Engineer: The target is a dinitrogenase iron-molybdenum cofactor biosynthesis domain-containing protein from Methanobacteriales: MKIAVASTDGKVIDLHFGDANRFLIFELEDGEGKFQEMREKTSIPLNNHQERWVASIDLINDCKAVLCNKIGDEPTIELRKLGIKPIQLDCDVKDAIEECSKHLLN

The starting binder is a 116-residue nanobody: EVQLVESGGGLVQPGRSLTLSCAASGFPVEDWYVGWYRQAPGKQRELVAAIIYVLTAYADSVKGRFTISRDNAKNSIYLQMNSLRPEDTALYYCAALDGYRNTYYWGQGTQVTVSS

Backbone model:
Amino acid sequence: MKIAVASTDGKVIDLHFGDANRFLIFELEDGEGKFQEMREKTSIPLNNHQERWVASIDLINDCKAVLCNKIGDEPTIELRKLGIKPIQLDCDVKDAIEECSKHLLN
Amino acid sequence: EVQLVESGGGLVQPGRSLTLSCAASGFPVEDWYVGWYRQAPGKQRELVAAIIYVLTAYADSVKGRFTISRDNAKNSIYLQMNSLRPEDTALYYCAALDGYRNTYYWGQGTQVTVSS
């Protein structure tokens, strides 16, 4: 099970979902979260707000959740249609991953 | 100026080990996404191992054999390569990403050749 994290430096969840140029991908397995890869948008800059969050969704469409600092209503609806849980957090990446591996995802 | 200088490549027999080093300057290695990439002849460059903050990631083909590490005092990144196979033969690059400027910096590469 994969989850995406919007973080610039891997320390804190600091990015708006649509503004993130990259996502850190974790695999949840046996109650643990392991960092797998960093995924990046191929088209930077994007000049349209909708283009930015559509690109974010496309980048992480195989994930079951995305952890970000902020997210707008439209991308929230689209993520839920795709079975991807949008989770707004303002905390350390490590703490968020530990919590997800315990409670939020099977 | 950001610079990355790799060393430690060479010719080794299958099953042996090598340690690659990357001396970084112009940025603190603990603050950036840094990693090792490799490119074999006729293939695309692929990620081998990466570190960001305290998080490490490995390509499936090297898990359990390769270990990335960082020495903040020396501003250096290392790749310990154990149980080398002929398919590990490639030009190995150190790379760093400035996540705020969205800019990659690359070393010149160091050749690793695994052959009898």

How does it sit on the target?

Analyst: Numbering runs sequentially along each chain, without an antibody scheme. In the binder's CDR1, Asp31 forms a salt bridge with target Lys11, and Tyr33 rests on target Met38. CDR2 covers the target loop from Asp9 to Lys11 and the strand residues Phe26, Phe35 and Gln36. CDR3 touches target Thr8 and Met38 and hydrogen bonds to Arg22 and Glu40. All structures and binding effects here are computed estimates, untested by experiment.

Engineer: Binder Ile52 lies against target Asp9, Gly10 and Phe35, and binder Asn102 hydrogen bonds to target Arg22. Is Ile52Tyr with Asn102Gln worth it?

Analyst: Probably not; binding is predicted to fall sharply, so the starting design stays. No reliable bound arrangement emerges. Both side chains grow, which may crowd the interface, but this design cannot separate their effects.

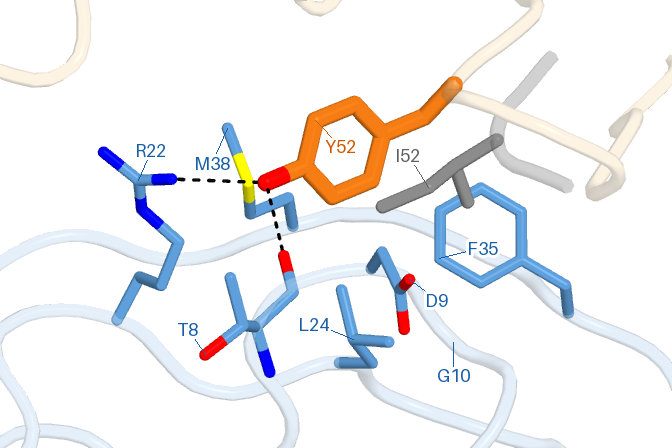
Ile52Tyr, with the old side chain gray, the new one orange, and target residues including Asp9, Gly10 and Phe35 blue. In every panel, a dashed line is a polar contact in that particular model; the text follows the consensus of the predictions, so the two can differ.

Engineer: Binder Tyr104 touches target Glu40 and hydrogen bonds to it. Is Tyr104Trp expected to make a stronger binder or a weaker one?

Analyst: A stronger one by prediction, and it becomes the best design so far. Tryptophan keeps the hydrogen bond and reaches target Met38. Elsewhere, binder Asn102 gains a hydrogen bond to target Asn21, while binder Leu97 loses touch with Met38. The indole probably helps by combining a broad nonpolar face with an NH donor.

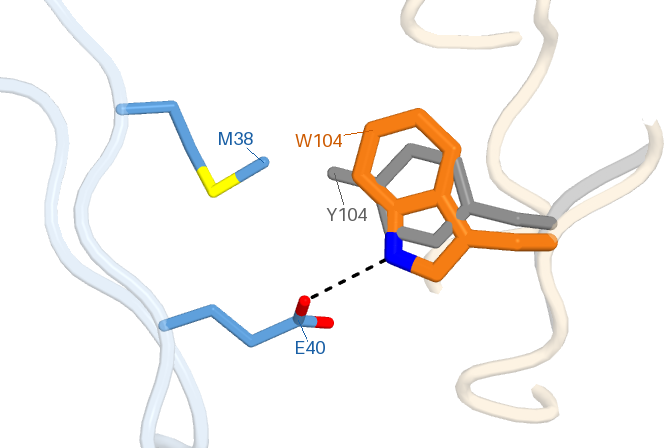
Tyr104Trp beside target Met38 and Glu40.

Engineer: Binder Asn102 now hydrogen bonds to target Asn21 and Arg22. Compare Asn102Tyr with the best design so far: which is predicted to bind more tightly?

Analyst: The best design so far, by a wide margin. The variant cannot be placed on the target with confidence. A bulky ring probably cannot fit where the short amide makes its bonds.

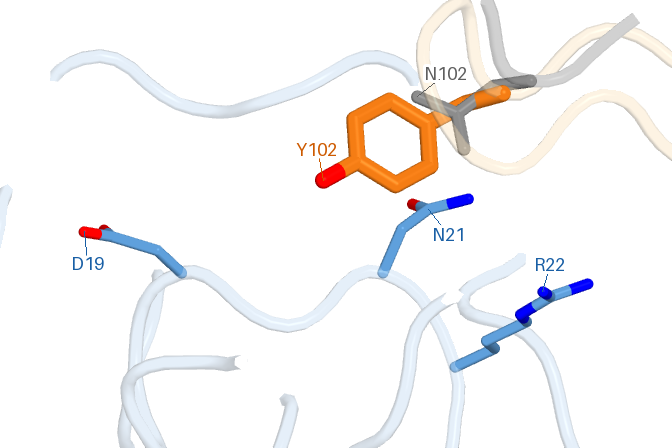
Asn102Tyr with target Asp19, Asn21 and Arg22.

Engineer: Binder Tyr53 leans on target Gly10 and Lys11, while binder Val54 has no consistent partner. Is Tyr53Ala with Val54Glu worth making?

Analyst: Probably, yes. A gain in binding is predicted, and both swaps carry forward. Ala53 touches only target Gly10, and Glu54 has no lasting contact either, so the contacts don't explain the gain. Less bulk against the loop or attraction to nearby target lysines might contribute, but neither swap can be credited alone.

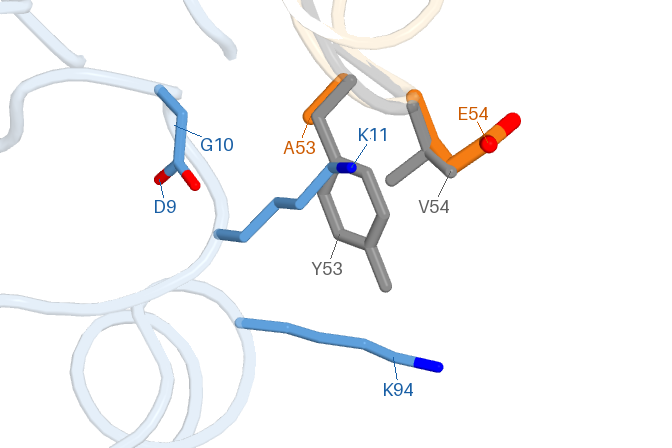
Tyr53Ala and Val54Glu with target Asp9, Gly10, Lys11 and Lys94.

Engineer: Binder Ala57 sits against target Phe35. Does Ala57Leu come out stronger or weaker?

Analyst: Weaker in the prediction, so alanine stays. Leucine keeps that contact and extends to target Glu37. Putting a larger greasy group beside a carboxylate may cost more than the added contact returns.

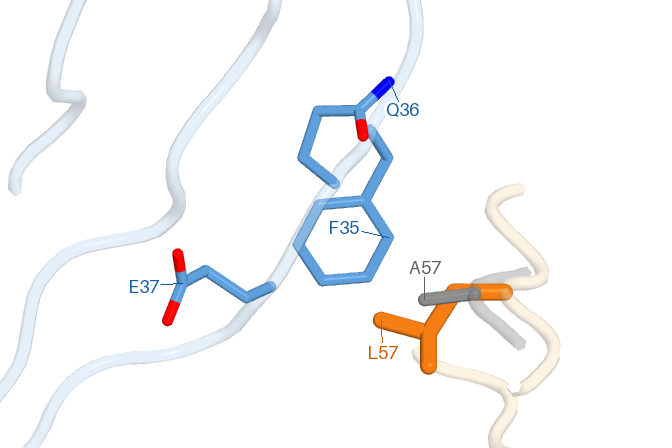
Ala57Leu alongside target Phe35, Gln36 and Glu37.

Engineer: Binder Trp104 contacts target Met38 and hydrogen bonds to Glu40. Which is expected to hold more tightly, Trp104Phe or the best design so far?

Analyst: The best design so far; the predicted loss is large. Phenylalanine touches both target residues but has no donor for Glu40. Tyrosine and tryptophan each supply one, which suggests that this position needs a hydrogen bond as well as a ring.

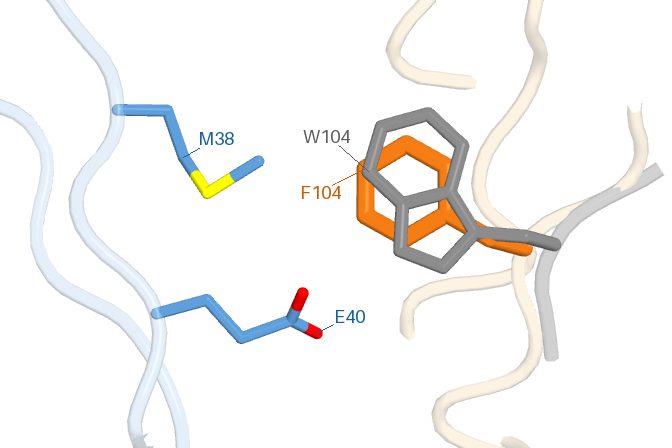
Trp104Phe next to target Met38 and Glu40.

Engineer: I'm thinking about Asn102Gln alone, where the binder's asparagine bonds to target Asn21 and Arg22. Worth it?

Analyst: Probably not; predicted binding drops steeply. Glutamine holds on to target Asn21 but loses the bond to Arg22. The amide chemistry is unchanged, so the extra methylene probably puts it out of position to serve both partners.

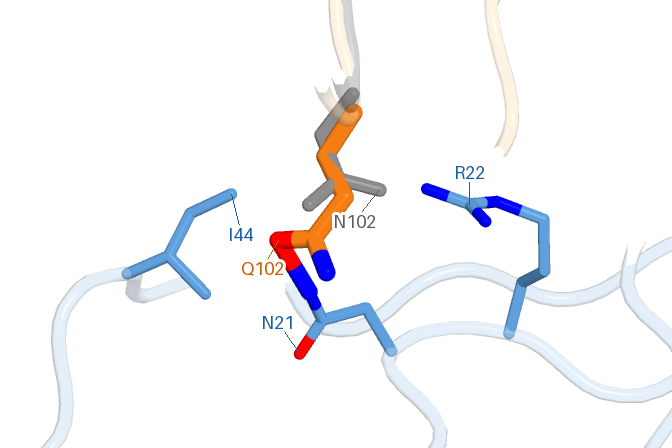
Asn102Gln with target Asn21, Arg22 and Ile44.

Engineer: Binder Leu97 rests against target Arg22. Which better describes Leu97Tyr, stronger or weaker than the best design so far?

Analyst: Weaker, as modelled. Tyrosine retains target Arg22 and adds Met38, so the contacts alone don't account for the loss. A rigid ring may simply fit this space less comfortably than leucine.

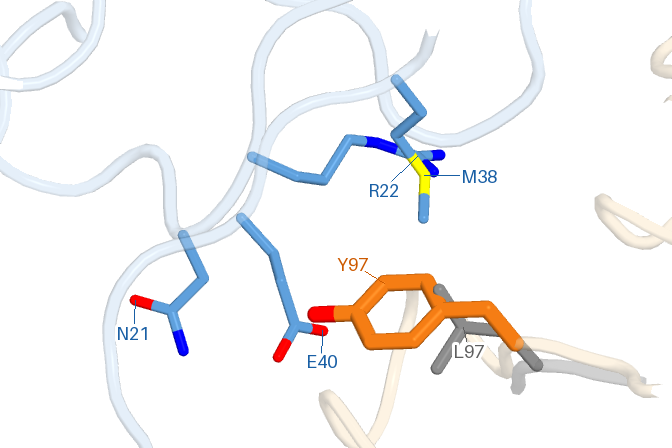
Leu97Tyr among target Asn21, Arg22, Met38 and Glu40.

Engineer: Binder Ile52 nestles against target Asp9, Gly10 and Phe35. Between Ile52Thr and the best design so far, which has the tighter predicted binding?

Analyst: The best design so far, by a long way. The threonine variant yields no dependable model of the complex. Threonine keeps the branched shape but is smaller and polar, so I infer that isoleucine's hydrophobic bulk matters between the target's loop and Phe35.

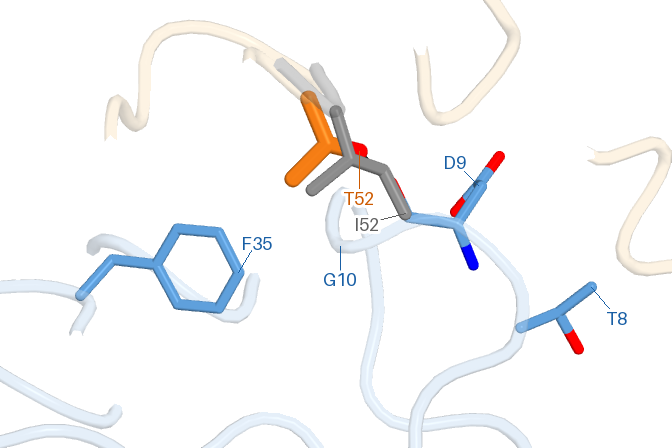
Ile52Thr with target Thr8, Asp9, Gly10 and Phe35.

Engineer: Back at binder Leu97, against target Arg22, is Leu97Trp worthwhile?

Analyst: Probably not; binding is expected to fall. Tryptophan touches target Arg22, Met38 and Glu40, and binder Tyr33 picks up target Phe35. However, binder Gly99 and Asn102 both lose their hydrogen bonds to Arg22. The large ring seems to gain surface at the expense of that polar network.

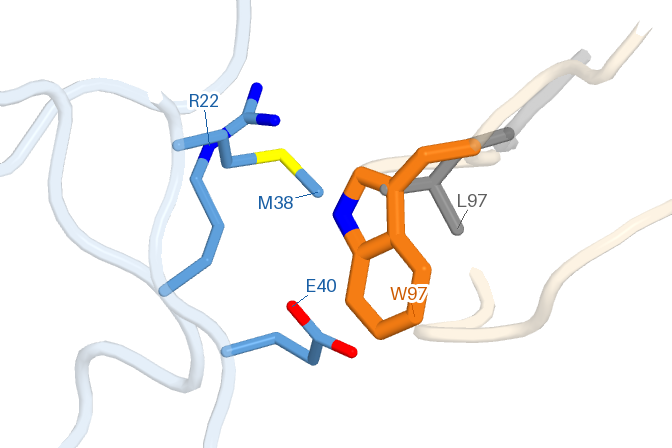
Leu97Trp near target Arg22, Met38 and Glu40.

Engineer: Binder Leu55 meets target Phe26 and Phe35. Does Leu55Phe look stronger or weaker?

Analyst: Much stronger in the prediction, and it becomes the best design so far. Phenylalanine keeps both aromatic partners and reaches Val93 and Lys94 on a target helix. Binder Glu54 now lies against that lysine too. The ring probably fills a hydrophobic patch that leucine only partly covers.

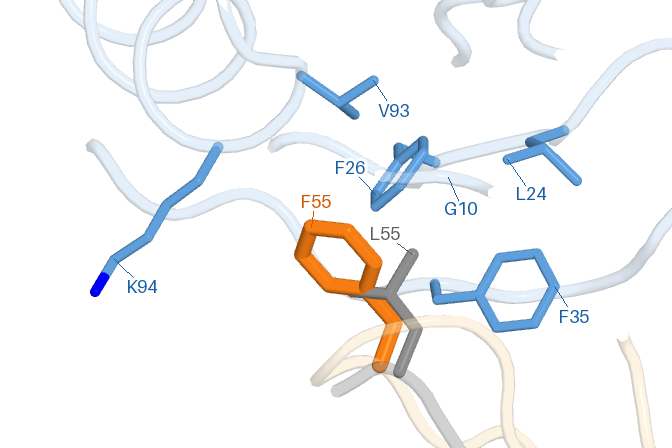
Leu55Phe with target residues including Phe26, Phe35, Val93 and Lys94.

Engineer: Binder Thr56 grazes target Phe35, and the backbone of binder Gly99 hydrogen bonds to target Arg22. Compare Thr56Ser plus Gly99Val with the best design so far: which is modelled as tighter?

Analyst: Neither; they look equivalent, so the pair is not kept. Ser56 remains peripheral. Val99 preserves the backbone bond and adds contact with target Thr8, Asp9 and Arg22, while binder Asn102 loses its hydrogen bond to target Asn21. The gains and losses may cancel.

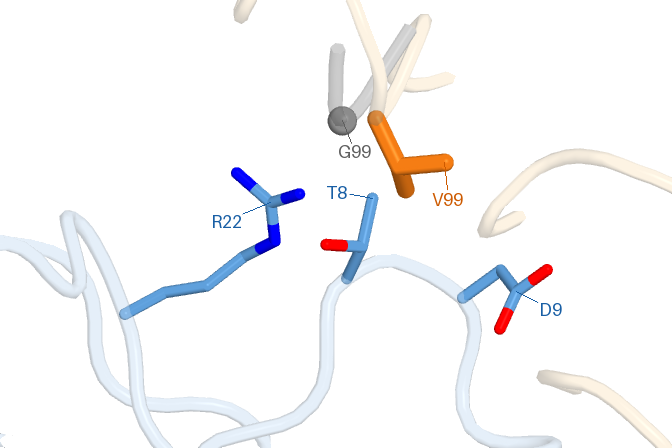
Gly99Val beside target Thr8, Asp9 and Arg22.

Engineer: With binder Thr56 just brushing target Phe35 and binder Leu97 against target Arg22, is Thr56Tyr plus Leu97Gln worth it?

Analyst: Probably not; a large loss of binding is predicted. Tyr56 hardly engages the target. Gln97 hydrogen bonds to target Arg22 and Glu40 and touches Met38, but binder Gly99 loses its bond to Arg22, and binder Asn102 loses its bonds to both Asn21 and Arg22. Disruption of that network is a plausible cause, though neither swap is isolated here.

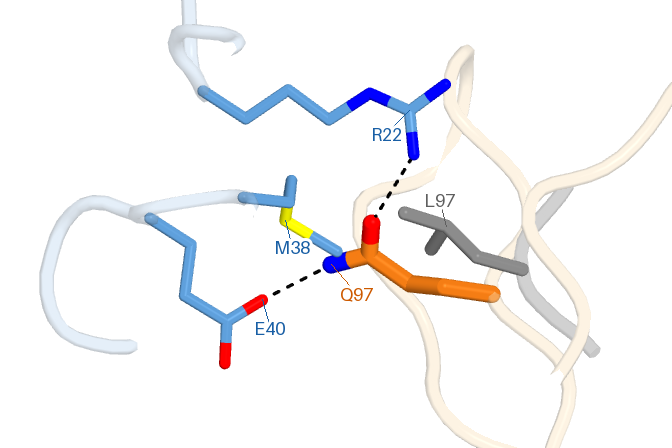
Leu97Gln with target Arg22, Met38 and Glu40.

Engineer: Binder Glu30 makes only glancing contact with target Lys11. Is Glu30Asp stronger or weaker?

Analyst: Neither; predicted binding is equivalent, and glutamate stays. Asp30 makes a backbone hydrogen bond to target Lys11, but shortening an acidic side chain at the rim appears to matter little.

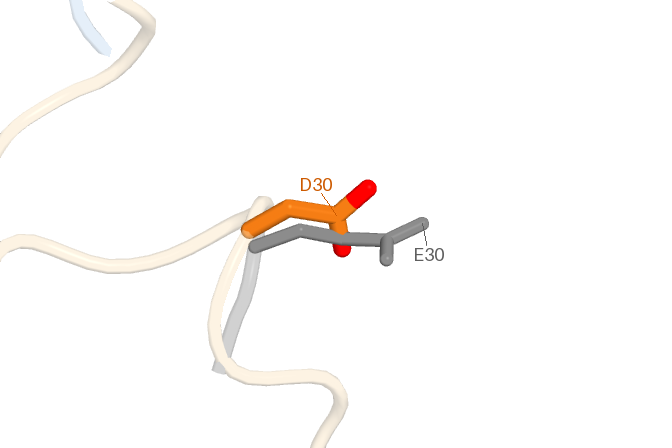
Glu30Asp, with no target residue close enough to be drawn.

Engineer: Binder Ala57 currently touches target Phe35 and Gln36. Which should bind more tightly in the models, Ala57Ser or the best design so far?

Analyst: They are predicted to be about level, so alanine remains. Serine keeps the same partners. Taken with the leucine result, this suggests that staying small matters more here than being nonpolar.

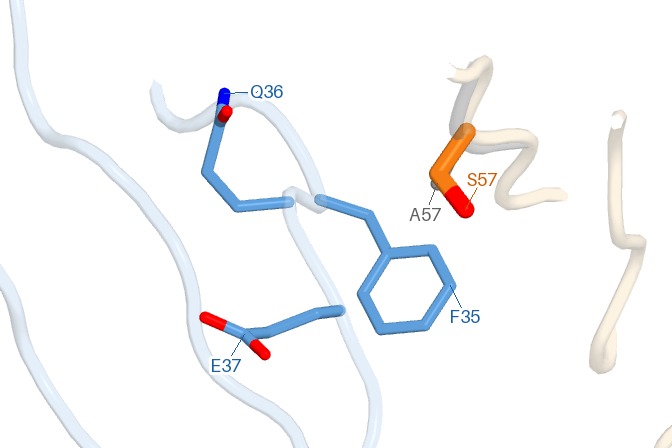
Ala57Ser alongside target Phe35, Gln36 and Glu37.

Engineer: Binder Tyr100 lies on target Thr8 and hydrogen bonds to Asp9. Is Tyr100Arg worth it?

Analyst: Not for binding; no change is expected, and tyrosine stays. Arginine only skims target Thr8, and the hydrogen bond is gone. Those contacts may contribute little, or attraction to nearby target aspartates may compensate.

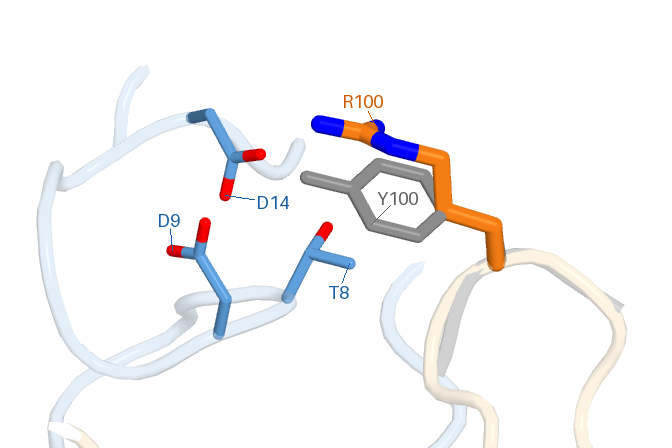
Tyr100Arg with target Thr8, Asp9 and Asp14.

Engineer: Which design is best overall?

Analyst: The one carrying Tyr53Ala, Val54Glu, Leu55Phe and Tyr104Trp. It is predicted to bind far better than the start, with a confidently modelled interface. Its sequence is: EVQLVESGGGLVQPGRSLTLSCAASGFPVEDWYVGWYRQAPGKQRELVAAIIAEFTAYADSVKGRFTISRDNAKNSIYLQMNSLRPEDTALYYCAALDGYRNTWYWGQGTQVTVSS

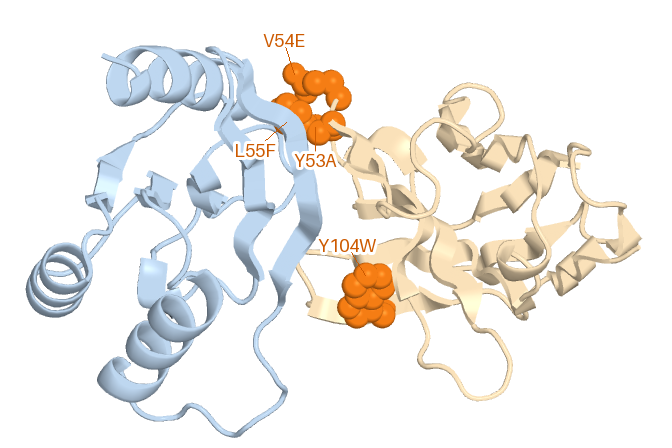
The whole final complex, with the target pale blue, the binder pale orange, and side chains that differ from the start as orange spheres.

Engineer: What does this target want from a binder?

Analyst: The predictions favor a hydrophobic CDR2 around target Phe35. That means isoleucine at binder position 52, where threonine fares badly, and phenylalanine at 55 to span target Phe26, Phe35, Val93 and Lys94. Binder Ala53 and Glu54 are favored as a pair, and position 57 suits a small residue, alanine or serine.

In CDR3, they favor well-placed hydrogen bonds. Binder Asn102 bridges target Asn21 and Arg22, and the binder backbone at 99 also holds that arginine, with Leu97 alongside. Binder position 104 suits an aromatic donor, preferably tryptophan, for target Met38 and Glu40. Binder positions 30 and 100 tolerate the swaps tried. Binder Asp31 and Tyr33 also contact the target, but are never varied, so their importance is unknown.

The predictions argue against longer side chains at binder position 102, large rings at 97, leucine at 57 and a ring without a donor at 104. Added contact does not reliably improve predicted binding, especially when it comes at the cost of the existing hydrogen bonds to target Arg22.